# Reshaping a nanobody against a bacterial four-helix bundle

An exposed leucine sat on one helix of the target, a bacterial four-helix bundle protein, with an asparagine beside it and an aspartate about one turn away. This mix of oily and polar surface was the site for a ranked series of nanobody (VHH) variants. All structures and binding effects described here were model predictions, and experiments might show something different.

Target sequence: MEYSKLEVWIEARKLVNLLYDSSKLFPKEELFGLTNQMRRAAISIPSNIAEGCGRQTSKDTIHFLHISRGSLYELETQFYLALDQKYIDENTFNIVLAQIQTCKKLLNGFINYYKKLI

Starting nanobody: EVQLLESGGGEVQPGGSLRLSCAASGFTLGGNLMSWYRQAPGKQREWVSYITQSGSTNYAESVKGRFTISRDNAKNTLYLQMSSLRAEDTAVYYCAKQEYKTDSDGTPYPTSVWGQGTLVTVKP

Co-folded model of the target and the binder:
Amino acid sequence: MEYSKLEVWIEARKLVNLLYDSSKLFPKEELFGLTNQMRRAAISIPSNIAEGCGRQTSKDTIHFLHISRGSLYELETQFYLALDQKYIDENTFNIVLAQIQTCKKLLNGFINYYKKLI
Amino acid sequence: EVQLLESGGGEVQPGGSLRLSCAASGFTLGGNLMSWYRQAPGKQREWVSYITQSGSTNYAESVKGRFTISRDNAKNTLYLQMSSLRAEDTAVYYCAKQEYKTDSDGTPYPTSVWGQGTLVTVKP
């Protein structure tokens, strides 16, 4: 399957770009703390979608899509924590949250697609 | 001082086109996440589009396929090309970015920087 044409992968790639831009304004003392953790979680999302597409069985594919969804929830949590610390303004937070919600919907749909193939 | 100045608004017939400009000063526009927002009379301000420093863009569903965000880094200017305009696009349009300011204690905090806005009116 050509994962680079999947809407879920494309929107997850956009989320990574958005996350990097929004987190560059975080205080430099977070570079190896919250900032690093959020960026790792963000990268994991499209990475595990792509890895799932490289697997031979739908069960294996679903496993990696669940890892991707876990990273999406981790990132969402961390973004609320960044808001709590006043690292981002409410407008930037809402833009990123909307992209996270788009990725959630697309990822859940993709998981359900593969569940129907079992 | 970070400043944003929108221009290019005006009256247009339905189906028409306008290009909005946002001149930036006090920072390098191309190194920043830049956004367009709009506020119709009696409504809350709503997000329209963004462009990231890498050039990744996204749009509110209500404007996808009709609006295009872009920038000219040499002129330090953000654009919104609007086409196929509808009556519901009537609003004051703002460009915006997040800025990091320092309070009196030296503690940094984020804040939004907005322009004054430019009015777009789509005549019925």

Residues were numbered sequentially along each chain, with no antibody numbering scheme. The nanobody met the target with its three variable loops, CDR1 to CDR3, and part of its framework. Each round altered the working design, meaning the best variant so far, and was judged against it.

## The surface facing target Leu18

Round 1 combined Tyr50Asp in CDR2 with Ser112Gly in CDR3, and the pair was expected to hurt binding badly. Tyr50 had rested against the target's Leu18 and Ile95, while Ser112 had hydrogen-bonded to target Asp89 and Asn91. The variant could not be placed reliably, so its contacts were unknown. A charge facing hydrophobic residues and the loss of the serine hydroxyl were both plausible costs.

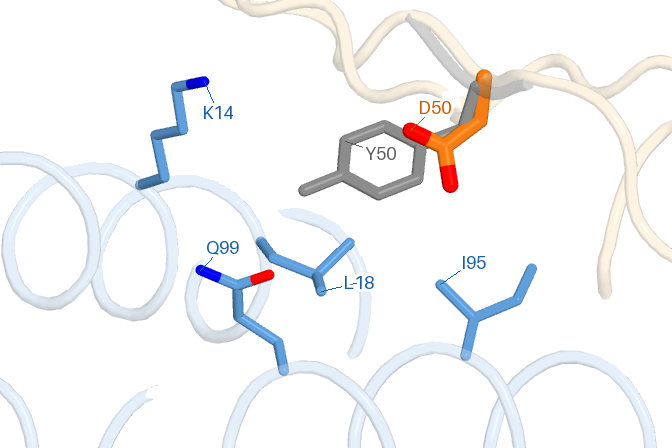
Tyr50Asp laid onto the earlier pose, with the old side chain in gray, the new one in orange and target Lys14, Leu18, Ile95 and Gln99 in blue. The close-ups each come from a single predicted structure, whose polar contacts are dashed; some don't hold up in repeat predictions, and the text doesn't count them.

In round 2, Leu33Tyr in CDR1 came with Ser112Thr, and the prediction was that they would hurt severely. Leu33 had lain against target Leu18, but no dependable arrangement emerged for the variant. Threonine retained the kind of hydroxyl that Ser112 had offered to the target, so suspicion fell more on the bulky tyrosine, although this round did not separate them.

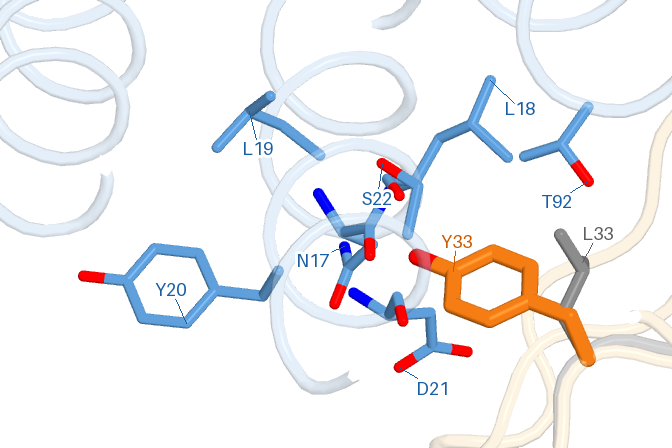
Leu33Tyr superimposed on the earlier pose, near target Asn17, Leu18, Asp21 and Thr92.

Round 3 tested Tyr50Val alone, which was expected to hurt greatly. With valine replacing the ring that had covered target Leu18 and Ile95, the nanobody's position became uncertain. Because valine is itself hydrophobic, the result suggested that this position also needed the reach and broad face of tyrosine.

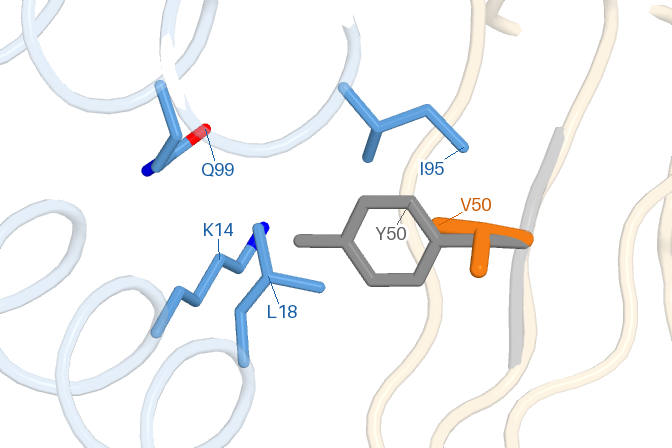
Tyr50Val overlaid on the earlier pose, with target Lys14, Leu18, Ile95 and Gln99.

Leu33Asn and the CDR3 change Tyr100Phe made up round 4, and together they were expected to do substantial harm. The original side chains had touched target Leu18 and Leu25, respectively, and the new contacts could not be read with confidence. Asparagine is close to leucine in size, but its polar amide was probably a poor partner for Leu18. The effect of removing the tyrosine hydroxyl remained unknown, and the starting nanobody was still the working design.

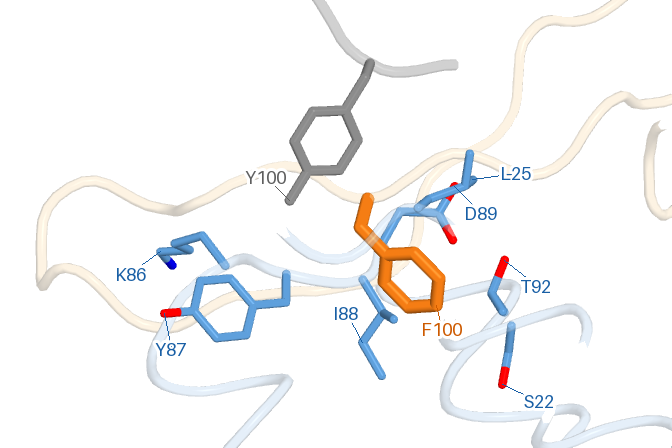
Tyr100Phe placed on the earlier pose, near target Leu25 and Lys86 through Asp89.

## CDR3 along the target's loop, and position 53 in CDR2

Round 5 introduced Gln98Pro in CDR3, a change expected to help greatly. Glutamine had leaned on target Asp89 and hydrogen-bonded to its backbone, whereas proline settled against target Leu25. Giving up a hydrogen bond can pay when a flexible polar side chain is replaced by a compact nonpolar one beside a leucine. Proline also restricts the backbone and may have held CDR3 in a suitable shape. This variant became the working design.

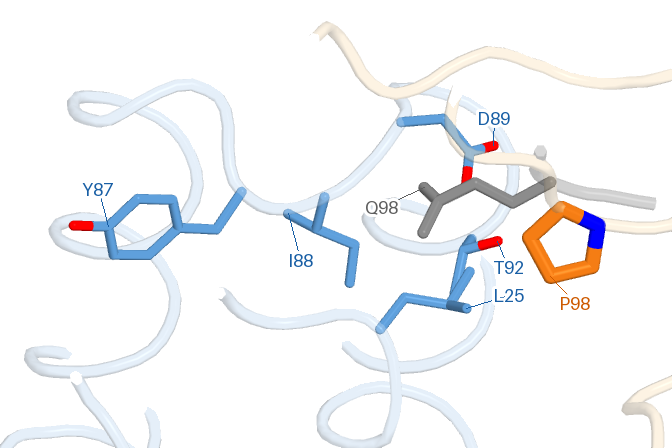
Gln98Pro among target Leu25, Tyr87, Ile88, Asp89 and Thr92.

Round 6 paired Gln53Lys in CDR2 with Pro110Glu in CDR3, and predicted binding was badly hurt. Gln53 had hydrogen-bonded to target Lys24 and, through a backbone bond, to Asp21. Pro110 had nestled against the target's loop from Lys86 to Asp89. No trustworthy complex was obtained, but the old geometry suggested possible repulsion, with Lys53 near target Lys24 and Glu110 near target Asp89.

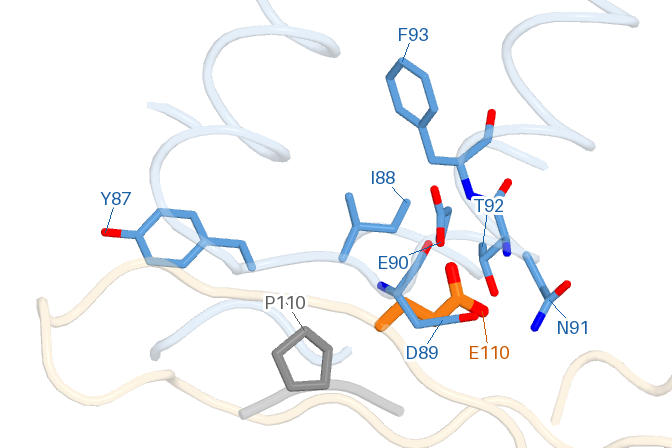
Pro110Glu superimposed on the earlier pose, beside target Tyr87, Ile88, Asp89 and Glu90.

Tyr50Met and Pro110Trp followed in round 7 and were expected to hurt a great deal. The variant's placement was too doubtful to assign contacts. Methionine lacked the flat ring that had spanned target Leu18 and Ile95, and tryptophan was far larger than the proline fitted against the target's loop. Either could have been responsible.

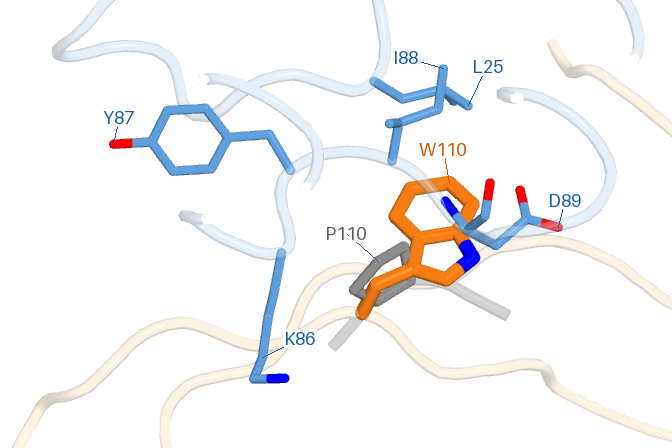
Pro110Trp with target Leu25 and Lys86 through Asp89.

For round 8, the changes were Gln53Tyr and Pro110Arg, and the expected harm was again large. Bigger side chains replaced those that had met target Asp21, Lys24 and the loop, and no convincing fit was found. Every variant lacking Pro110 had fared poorly, which suggested that its small, rigid ring mattered, though each had carried a second change.

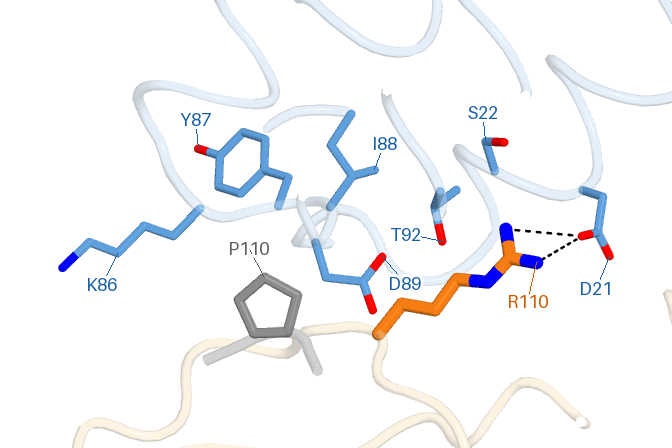
Pro110Arg with target Lys86 through Asp89 and Thr92.

Round 9 brought Gln53Ser together with Glu99Val in CDR3, a combination expected to help. Serine kept the backbone bond to target Asp21 and the hydrogen bond to Lys24, and it formed a further hydrogen bond to Asp21 where glutamine had pressed against it. Position 99 only grazed target Leu25, before and after. Elsewhere, binder Thr52 lost its contact with Asp21, and Ser112 lost its bond to target Asn91.

A short hydroxyl side chain seemed well suited to the neighboring acid and base, but removing the charge at position 99 could also have contributed. Both changes were carried forward.

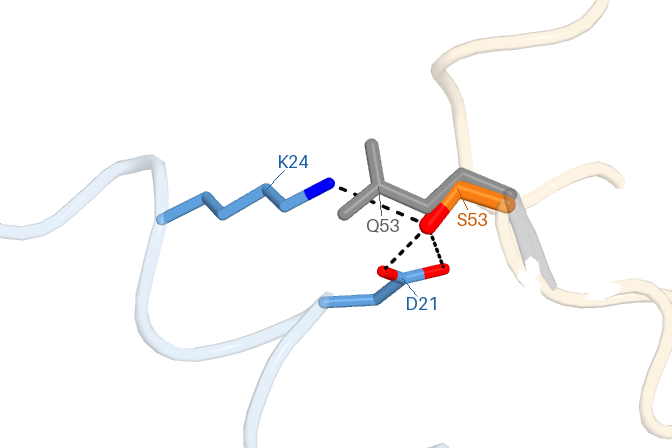
Gln53Ser beside target Asp21 and Lys24.

The adjacent CDR3 changes Thr111Glu and Ser112Lys, tried in round 10, were expected to hurt sharply. Lys112 replaced serine's hydrogen bond to target Asp89 with a salt bridge and also bonded to Thr92, while position 111 stayed at the fringe of Asp89. Binder Trp114 lost its contact with target Asn91, and Ser56 went from touching target Asn17 to hydrogen-bonding with it.

These contacts did not readily explain so large a setback. The cost of stripping water from the new charges, or of placing glutamate near Asp89, may have outweighed the salt bridge. Neither change was kept.

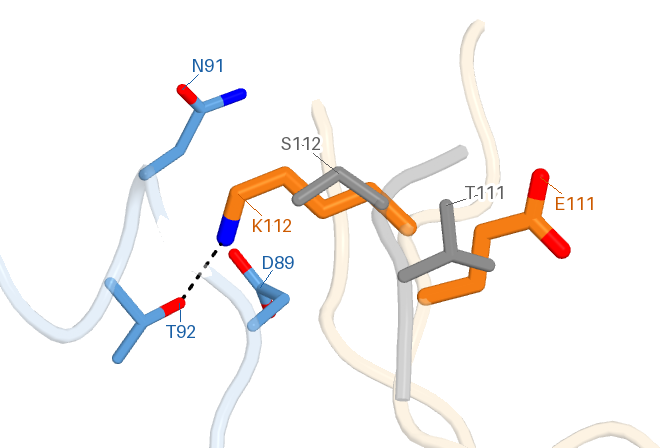
Thr111Glu and Ser112Lys near target Asp89, Asn91 and Thr92.

## CDR1 and CDR2 around target Asp21

Round 11 made the CDR1 changes Gly31Arg and Asn32Ser, which were expected to leave binding about the same. Arg31 formed a backbone hydrogen bond with target Lys24, which glycine had only brushed in the working design, and position 32 remained marginal to target Asp21. Such a bond does not require arginine, so the new side chains probably added little. The working design stayed as it was.

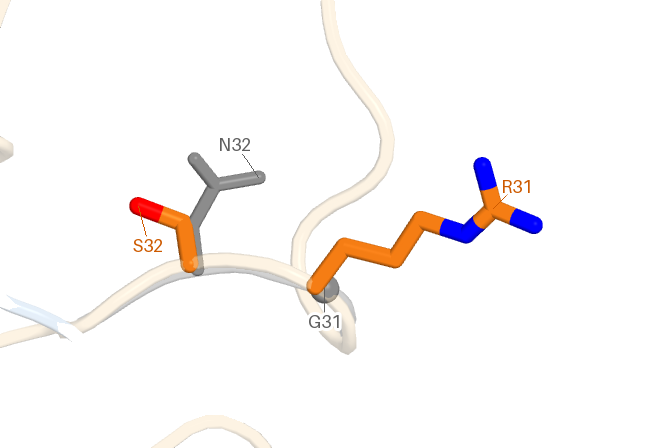
Gly31Arg and Asn32Ser, with no target residue near enough to be drawn.

Ser53Asp was the only change in round 12, and it was expected to hurt severely. Aspartate preserved the backbone bond to target Asp21 and made a salt bridge with Lys24, but it put a negative charge beside Asp21, where serine had supplied a hydrogen bond. Contacts gained elsewhere, from binder Thr52, Thr57 and Asn58 to target Asp21, Lys14 and Glu11 respectively, did not compensate. Repulsion was the likeliest cause, since a charge must suit all of its neighbors. Serine was retained.

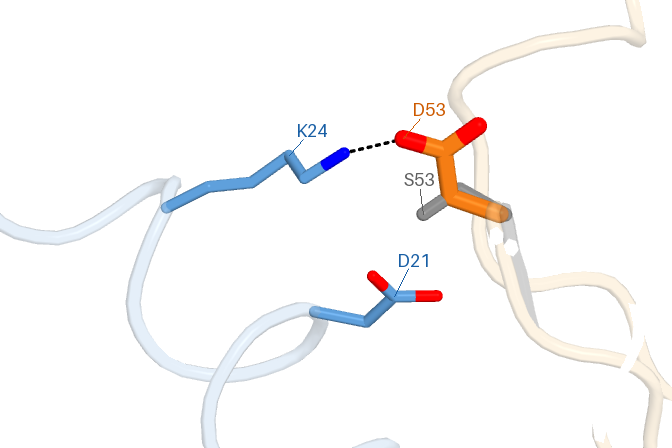
Ser53Asp next to target Asp21 and Lys24.

In round 13, Leu33Phe was expected to hurt, though less drastically. Leucine had been in contact with target Leu18 and Asp21, and phenylalanine kept both while also reaching Ile95. The contacts alone therefore did not account for the decline. A rigid ring may have fitted the space less comfortably, a reading consistent with the earlier tyrosine variant. Leucine stayed.

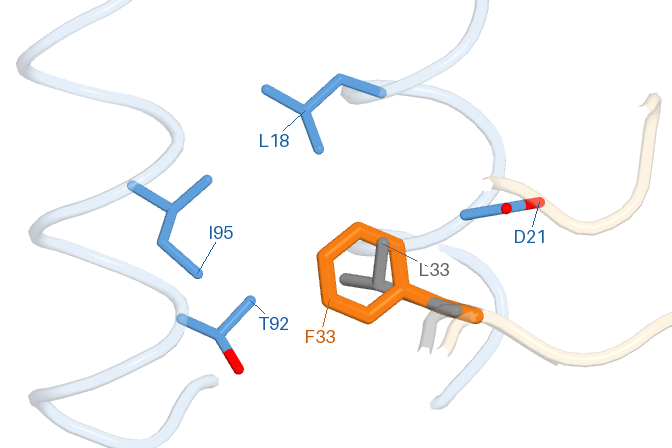
Leu33Phe among target Leu18, Asp21, Thr92 and Ile95.

## The flanks near target Asn91 and Asn17

Round 14 joined Tyr100Val with Ser112Thr, and the pair was expected to help. Valine maintained the contact with target Leu25 but gave up tyrosine's packing against Tyr87 and its hydrogen bond to that residue's backbone. Thr112 bonded to target Asp89 and Asn91, whereas serine had by then held only Asp89. Binder Thr57 also gained a backbone bond to target Lys14.

Both new side chains branch close to the backbone and may have steadied CDR3, although neither was tested alone. Ser112Thr had also appeared in round 2, a reminder that a poor pair need not condemn both of its members. Both changes entered the working design.

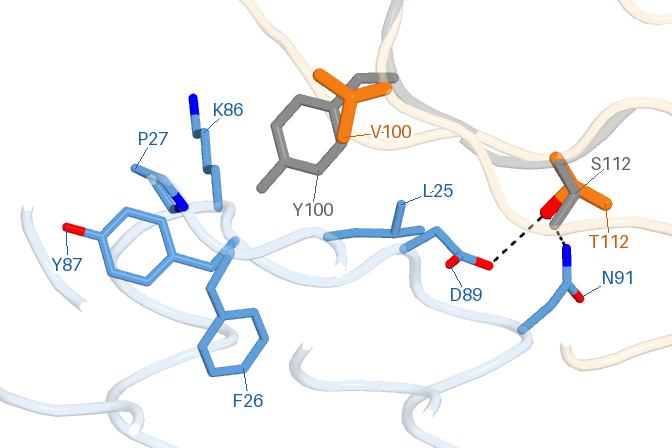
Tyr100Val and Ser112Thr with target Leu25, Tyr87, Asp89 and Asn91.

Round 15 tried Ser56Thr in CDR2, which was expected neither to help nor to hurt appreciably. Serine had rested on target Asn17, while threonine hydrogen-bonded to it and touched Lys14. Binder Tyr37 gained a contact with target Asn91, but Thr57 lost its backbone bond to Lys14. The gains and losses apparently balanced, and the change was not adopted.

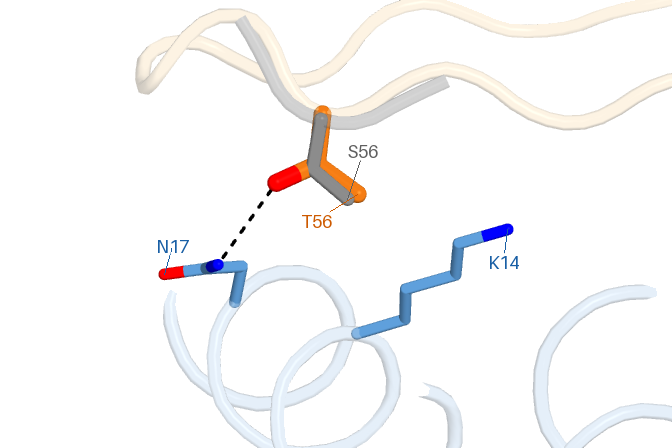
Ser56Thr beside target Lys14 and Asn17.

## The interface as a whole

The best design overall came from round 14 and carried Gln53Ser, Gln98Pro, Glu99Val, Tyr100Val and Ser112Thr. It ranked far above the starting nanobody, and its interface was predicted with confidence.

Final nanobody: EVQLLESGGGEVQPGGSLRLSCAASGFTLGGNLMSWYRQAPGKQREWVSYITSSGSTNYAESVKGRFTISRDNAKNTLYLQMSSLRAEDTAVYYCAKPVVKTDSDGTPYPTTVWGQGTLVTVKP

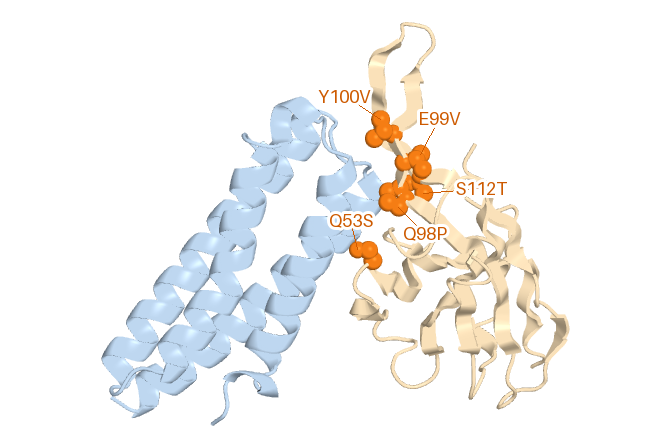
The final complex, with the target in pale blue, the binder in pale orange and the side chains that differed from the start as orange spheres.

The predictions favored closely fitted hydrophobic cover for target Leu18 and Ile95, supplied by a leucine at binder position 33 and the aromatic rings of Tyr50 and the unvaried Trp47. In CDR3 they favored compact nonpolar residues, with Pro98 and Val100 against target Leu25 and Pro110 against the loop from Lys86 to Asp89. Of the retained changes, only Gln98Pro had its predicted benefit shown in isolation.

Around that core, the preferred designs used small, neutral hydrogen-bonding side chains: Ser53 for target Asp21 and Lys24, and Thr112 for target Asp89 and Asn91. Binder positions 31, 32 and 56 tolerated the changes tried, with no expected gain.

The predictions argued most directly against shrinking Tyr50, enlarging Leu33 to an aromatic ring, or placing an acid at position 53. On the weaker evidence of paired changes, they also discouraged replacing Pro110 or putting charges at positions 111 and 112. Added contacts, even salt bridges, were not enough by themselves, and the favored side chains were those whose size and charge appeared to suit their whole surroundings.